# Designing a minibinder against GrpE

The target is protein GrpE from Eubacteriales.

Target sequence: MKRSPEKPLELQAAELQHELEEEKNRHLRTLADFDNYRKRMERERDSISLSGKKQVIKDLLPALDNLERAMGQVQEDSVKQGLVMVRQQFFDILKQHGLELIECKGQIFNPAEHEGVGFIEDEHCPPGHVAEELLSGYRLGQELLRPAAVRVAKGR

Starting binder sequence: SNFKEAGVIKLMKKVGALGGGDPSVIEEFQKLFLAFVNSSDEKEQEELLRKMARLVGDAAILKEIEEEKKRRQ

Predicted complex (target, then binder):
Amino acid sequence: MKRSPEKPLELQAAELQHELEEEKNRHLRTLADFDNYRKRMERERDSISLSGKKQVIKDLLPALDNLERAMGQVQEDSVKQGLVMVRQQFFDILKQHGLELIECKGQIFNPAEHEGVGFIEDEHCPPGHVAEELLSGYRLGQELLRPAAVRVAKGR
Amino acid sequence: SNFKEAGVIKLMKKVGALGGGDPSVIEEFQKLFLAFVNSSDEKEQEELLRKMARLVGDAAILKEIEEEKKRRQ
């Protein structure tokens, strides 16, 4: 409303232009703040999702152990073959989510990935190398879920 | 197994439990471990066991080593 301006029209226009620039800058800052918040929330969500996936996979490991034990006890070839297929399906799915078996047999003992529970004489395995795996170990991405339990070869 | 092997087994478990492991500690332990398993000299094996025990900070193993040395006197 321009009922009684005491200012020249050009001065009023300059003041309105300045106010517009200030509102534009505030709006851009709000958009930047929202974008920064959104990016932070996305990183936090990804971290929480990874932590949940890790826990579920870690809780499944004993079931995989029992499946492997059952495979070793079953005499019927057709039943054993069925269990092998189910186990392979589980591994394929979990591998898609980043699960990896820890390499053991024949490898140099690596305390970052292996839990040494004893020594065994093995003429075909160099001393200090893993001769026997007692329990499978697993990694999820770069994180160790469970070390492999192993026996390490010793010299005769 | 002998007392040195039992000590190394304990240390293998402790090194793994060092919480993700310092890569330099892991590498040094592997080096000492390989030297231990490839050695046939009892004095060398005892020194390597002592070095591994110091690396992981296991005072109990160090004490056992010193007690075993006294028994051999």

All structures and binding effects described here are computed predictions, and none is an experimental measurement.

## Binder positions 9 and 34

The variant I9P/L34F gives a large predicted loss against the starting design. Originally, binder Ile9 in helix 1 rests against target Val117, Gly118 and Phe119, while binder Leu34 in helix 2 meets target Ile108 and Gly128. The variant cannot be placed reliably on the target, so its contacts are unknown. Proline lacks the backbone NH used in helical hydrogen bonding and may distort helix 1, although the bulkier Phe34 could also contribute.

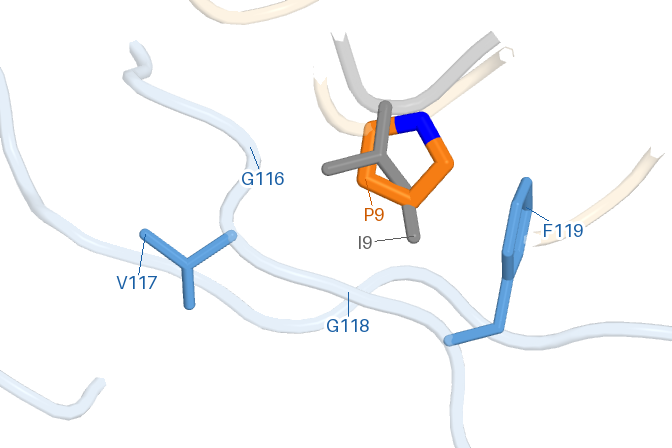
Binder substitution I9P beside target Gly116 to Phe119, with the old side chain in gray, the new one in orange and target residues in blue. The close-ups each come from a single predicted structure, whose polar contacts are dashed; only those that persist from model to model count as bonds in the text.

I9A/L34K is predicted to bind far worse, and the starting design remains the parent sequence. Binder Ala9 only grazes the stretch that isoleucine covered, Lys34 scarcely reaches target Ile108, and binder Lys13 loses target Val117. Both substitutions remove a branched hydrophobic side chain, so poorer burial of the target surface is a likely cause.

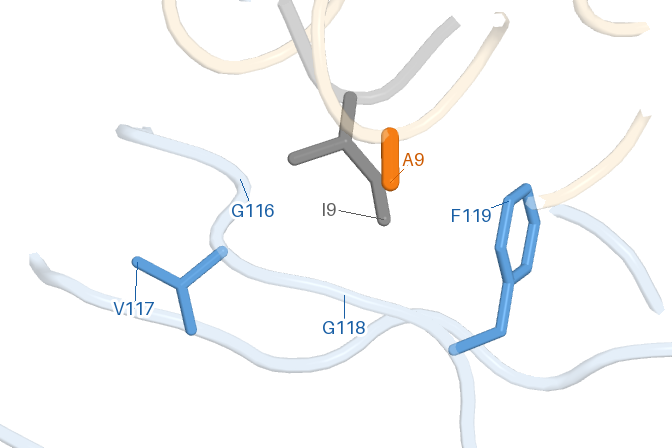
Binder substitution I9A with target Gly116, Val117, Gly118 and Phe119.

## Helix 2 and the surface around target Pro127

For I26Y/V37S, the predicted effect is neutral, and the parent sequence is kept. Binder Tyr26 lies against target Pro111 and Ala112 just as isoleucine did. Binder Ser37 retains target Pro127 but gives up valine's contacts with Phe119 and Gly128. Elsewhere, binder Phe29 gains target Phe109 and binder Gln30 gains target Ile108, while binder Ile9 loses target Val117. These changes may roughly cancel.

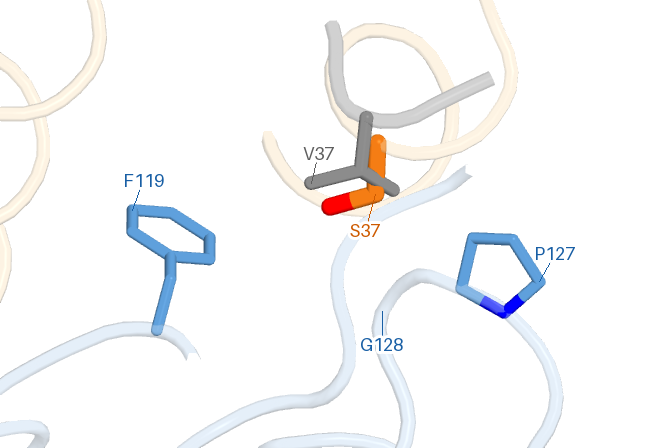
Binder substitution V37S with target Phe119, Pro127 and Gly128.

F33L/V37A brings a predicted gain and becomes the parent sequence. Binder Leu33 keeps the target's Phe109 and Phe119 rings but no longer reaches Gly128 or Val152. Binder Ala37 keeps target Pro127, lets go of Phe119 and Gly128, and forms a backbone-to-backbone hydrogen bond with target Gly155. Binder Phe36 and Asn38 now meet target Phe119 and Pro127, respectively, while binder Ile26 loses target Ala112 and binder Gln30 loses target Pro111.

One reading is that smaller side chains let this end of helix 2 settle close enough for the backbones to pair. Because the substitutions arrive together, neither can take the credit alone.

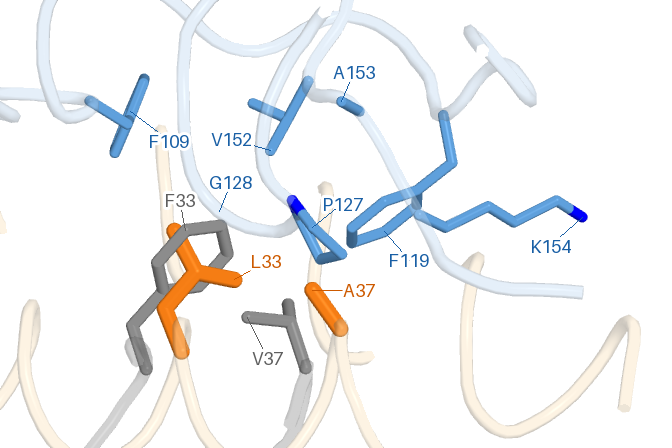
Binder substitutions F33L/V37A with target Phe109, Phe119, Pro127, Gly128 and Val152 to Lys154.

## The polar contacts of binder positions 5 and 30

With E5I/Q30V, the predicted effect is strongly negative. In the parent sequence, binder Glu5 lies against target Phe119 and forms a salt bridge with Lys154. Binder Gln30 touches target Ile108 and hydrogen-bonds to the backbone of Phe109. The variant has no dependable bound arrangement to inspect, but isoleucine and valine side chains can make neither polar interaction, which plausibly explains the loss.

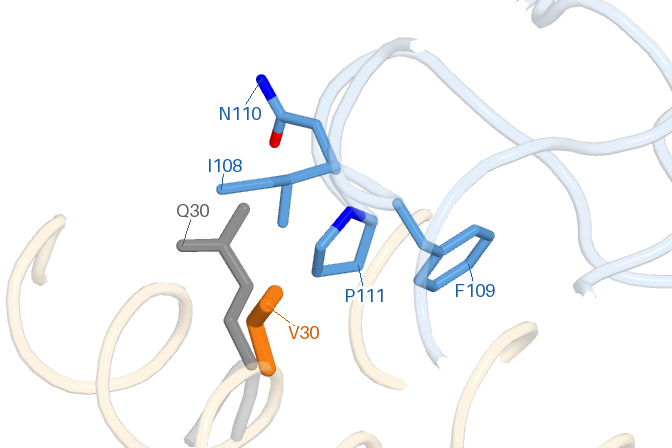
Binder substitution Q30V, superimposed on the parent sequence's pose, with target Ile108 to Pro111.

E5N/Q30E is predicted to bind worse, so the parent sequence again stands. Binder Asn5 still touches target Phe119 and Lys154, but its neutral amide cannot form the salt bridge. Binder Glu30 leaves target Ile108 and Phe109 for Pro111. Glutamate lacks glutamine's side-chain hydrogen-bond donor, which may be why the bond to the backbone disappears. Binder Phe36 picks up target Lys154, apparently without compensating. Polarity alone seems insufficient for this pair of positions.

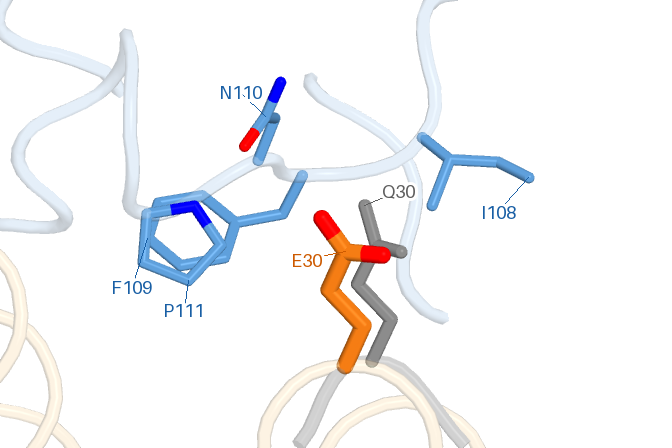
Binder substitution Q30E with target Ile108, Phe109, Asn110 and Pro111.

## The hydrophobic surface around target Phe109 and Phe119

I9L/L34V is predicted to bind better and is carried forward, so the parent sequence now holds I9L/F33L/L34V/V37A. Binder Leu9 keeps target Val117, Gly118 and Phe119 and extends to Gly116. At binder position 34, leucine's contact with target Gly128 gives way to valine's with Ile108. Binder Met12 loses target Gly116 and Phe119, and binder Lys13 loses its packing against target Glu115.

Both new residues remain aliphatic and branched, unlike those in I9P/L34F and I9A/L34K. The gain may reflect a better fit of shape at either site or both.

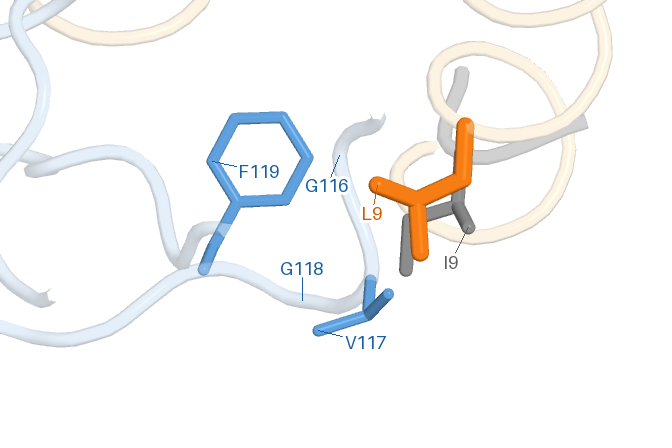
Binder substitution I9L with target Gly116, Val117, Gly118 and Phe119.

L33F/E68D produces a predicted loss. Binder Phe33 keeps target Phe109 and Phe119 and regains Gly128 and Val152, but binder Met12 loses target Val152 and binder Gln30 loses target Ile108. Binder residue 68, in helix 4, makes no lasting contact with the target in either form, so Phe33 is the likelier cause. A larger residue can touch more of the target while crowding out its neighbors.

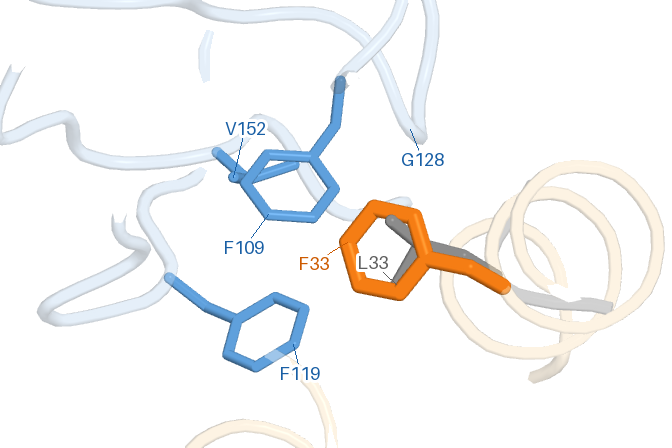
Binder substitution L33F with target Phe109, Phe119, Gly128 and Val152.

For Q30K/L33F, the predicted loss is large. Binder Phe33 again reaches target Gly128 and Val152, and binder Met12 again loses Val152. Binder Lys30 moves to target Asn110 and Pro111, giving up glutamine's contact with Ile108 and its hydrogen bond to Phe109. The deeper loss than with L33F/E68D suggests that Gln30 matters in its own right.

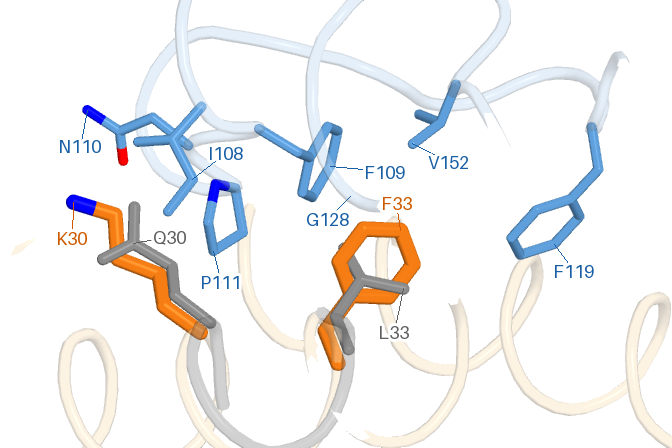
Binder substitutions Q30K/L33F with target Ile108 to Pro111, Phe119, Gly128 and Val152.

The predicted effect of V15A/L33F is negative. Binder Ala15 touches target Pro111 as valine did, and Phe33 makes the same wider contacts as before. Binder Met12 trades target Val152 for Gly116, and binder Gln30 loses target Ile108. Losses with three different partner substitutions point toward the shared Phe33, although it is not tested alone. The parent sequence keeps Leu33.

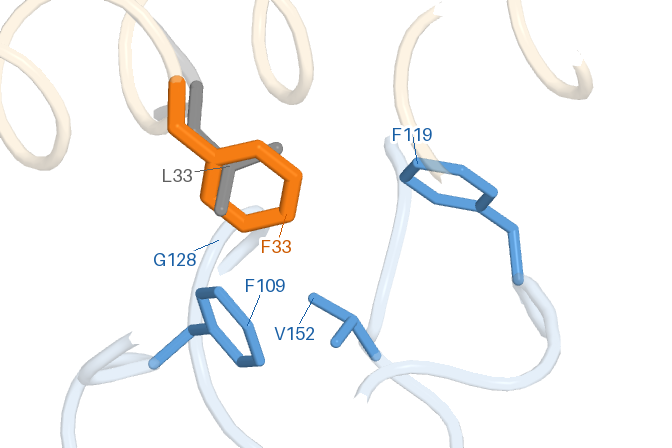
Binder substitution L33F among target Phe109, Phe119, Gly128 and Val152.

## Helix 1 and the binder's loops

E5D/V25M leaves predicted binding about the same and is not adopted. Binder Asp5 preserves both the contact with target Phe119 and the salt bridge to Lys154. Neither valine nor methionine at binder position 25 engages the target consistently, and binder Met12 gains target Phe119. Set beside the isoleucine and asparagine variants, this suggests that negative charge matters more than length at position 5.

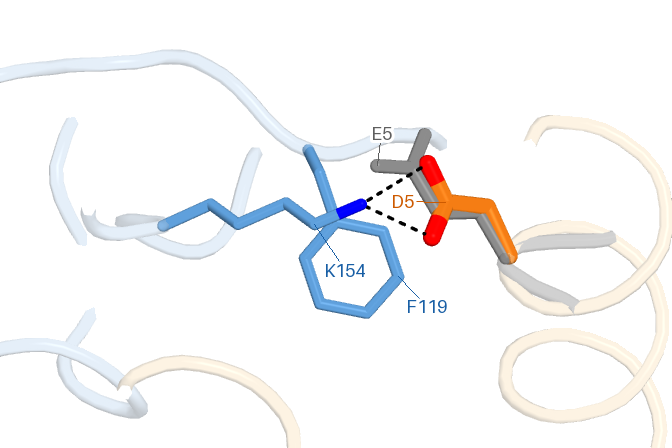
Binder substitution E5D with target Phe119 and Lys154.

M12Y/G20V is predicted to bind worse. Binder Met12 touches target Phe109 and Val152, whereas Tyr12 keeps Phe109, loses Val152 and both touches and hydrogen-bonds to Glu115. In the binder loop, Val20 loses glycine's faint contact with target Ala112, while binder Phe29 gains target Pro111. A new hydrogen bond does not guarantee a predicted gain: the rigid ring may fit less well than flexible methionine, or valine may strain a loop that suits glycine.

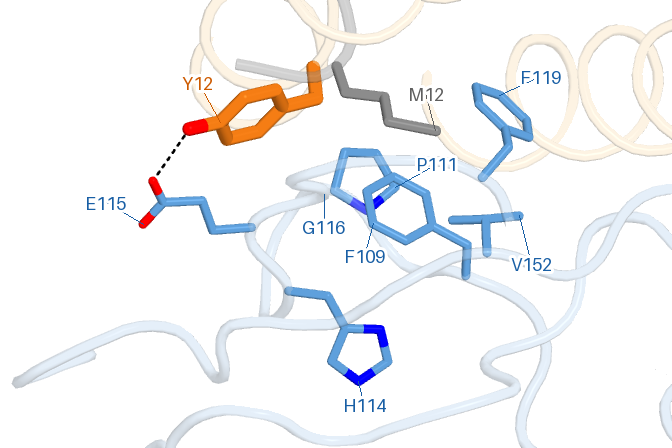
Binder substitution M12Y with nearby target residues, including Phe109, Glu115, Phe119 and Val152.

G16A/S40D has essentially no predicted effect, and the parent sequence stays. Before and after, binder residue 16 only brushes target Pro111, and binder residue 40 only brushes target Arg156. Binder Met12 loses target Val152. Aspartate could in principle pair with arginine, but no salt bridge appears, perhaps because both residues sit in loops.

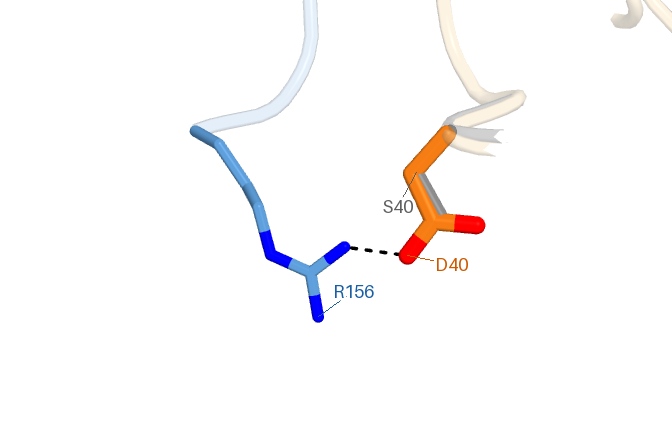
Binder substitution S40D with target Arg156.

## Along the binding face of helix 2

V34I/N38M is predicted to bind about as well as the parent sequence and is set aside. Binder Ile34 keeps valine's contact with target Ile108, and binder Met38 keeps asparagine's with target Pro127. The added bulk finds no new partners, consistent with the neutral result.

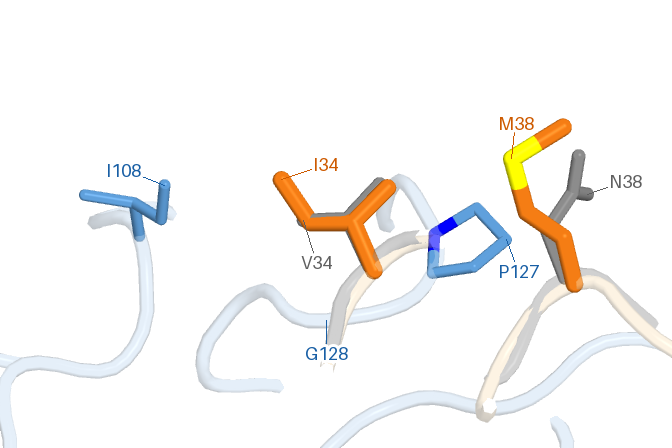
Binder substitutions V34I/N38M with target Ile108, Pro127 and Gly128.

F36W/A37E gives a predicted loss. Binder Trp36 stays on target Phe119, as phenylalanine did. Binder Glu37 keeps target Pro127 and Lys154 and adds Phe119, but alanine's backbone hydrogen bond to Gly155 is gone. Binder Leu33 shifts from target Phe119 to Gly128, and binder Met12 gains Phe119. Extra bulk at either substituted position may hold the backbones apart.

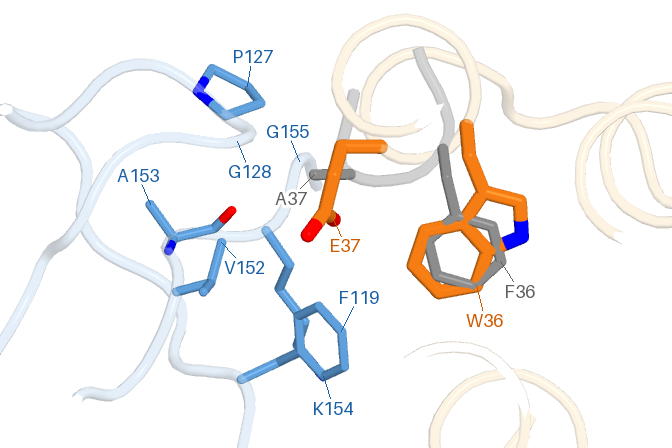
Binder substitutions F36W/A37E with target Phe119, Pro127, Gly128 and Val152 to Gly155.

With I26T/F29L, predicted binding is little changed, and neither substitution is kept. Binder Thr26 rests on target Pro111 as isoleucine did, while Leu29 loses phenylalanine's marginal contact with that proline. Binder Met12 exchanges target Val152 for Pro111, and binder Lys13 gains packing against target Glu115. Met12 also loses Val152 in the neutral G16A/S40D variant, so that contact alone is unlikely to explain the earlier losses.

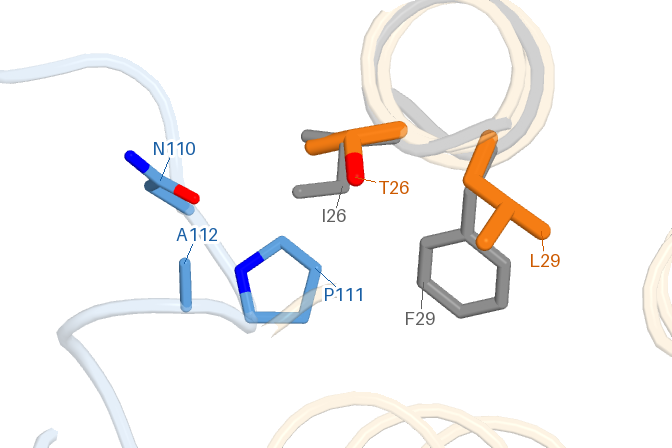
Binder substitutions I26T/F29L with target Asn110, Pro111 and Ala112.

The predicted effect of I26V/F36I is neutral, leaving the parent sequence in place. Binder Val26 maintains the contact with target Pro111. Binder Ile36 no longer holds target Phe119, but binder Met12 gains that ring and may make up the difference.

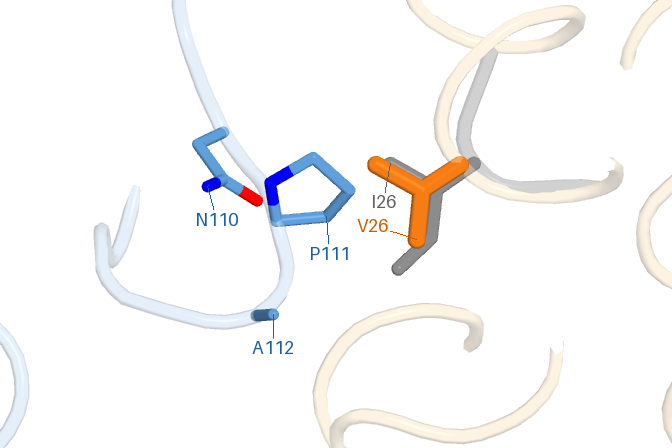
Binder substitution I26V with target Asn110, Pro111 and Ala112.

## The interface as a whole

The best design overall carries I9L/F33L/L34V/V37A. It is predicted to bind far better than the starting design, and its interface is modelled with confidence.

Final binder sequence: SNFKEAGVLKLMKKVGALGGGDPSVIEEFQKLLVAFANSSDEKEQEELLRKMARLVGDAAILKEIEEEKKRRQ

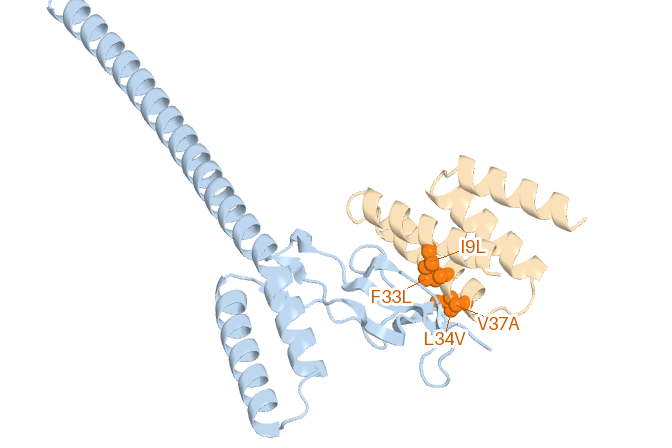
The whole final complex, with the target in pale blue, the binder in pale orange and the side chains that differ from the start as orange spheres.

The predictions favor a binder that covers target Ile108, Phe109 and Gly116 to Phe119 with moderately sized hydrophobic side chains: leucine at binder positions 9 and 33, methionine at 12, and valine or isoleucine at 34. Binder Val8 and Phe36 add cover on target Phe119, although Val8 is untested and Phe36 appears replaceable. At position 37 they favor a small alanine, whose backbone pairs with target Gly155.

Around this core, they favor an acidic residue at binder position 5 for target Lys154, and glutamine at 30 for the backbone of target Phe109. Binder Lys13 also forms a modelled salt bridge with target Glu115, though its contribution is untested. Binder positions 26 and 38 appear to accept both polar and nonpolar side chains.

The predictions argue most consistently against phenylalanine at binder position 33 and against replacing Gln30. Losses also accompany uncharged residues at 5, proline or alanine at 9, tyrosine at 12, phenylalanine or lysine at 34, and added bulk at 36 and 37. Each of these comes from a paired substitution, so its individual cost remains an inference.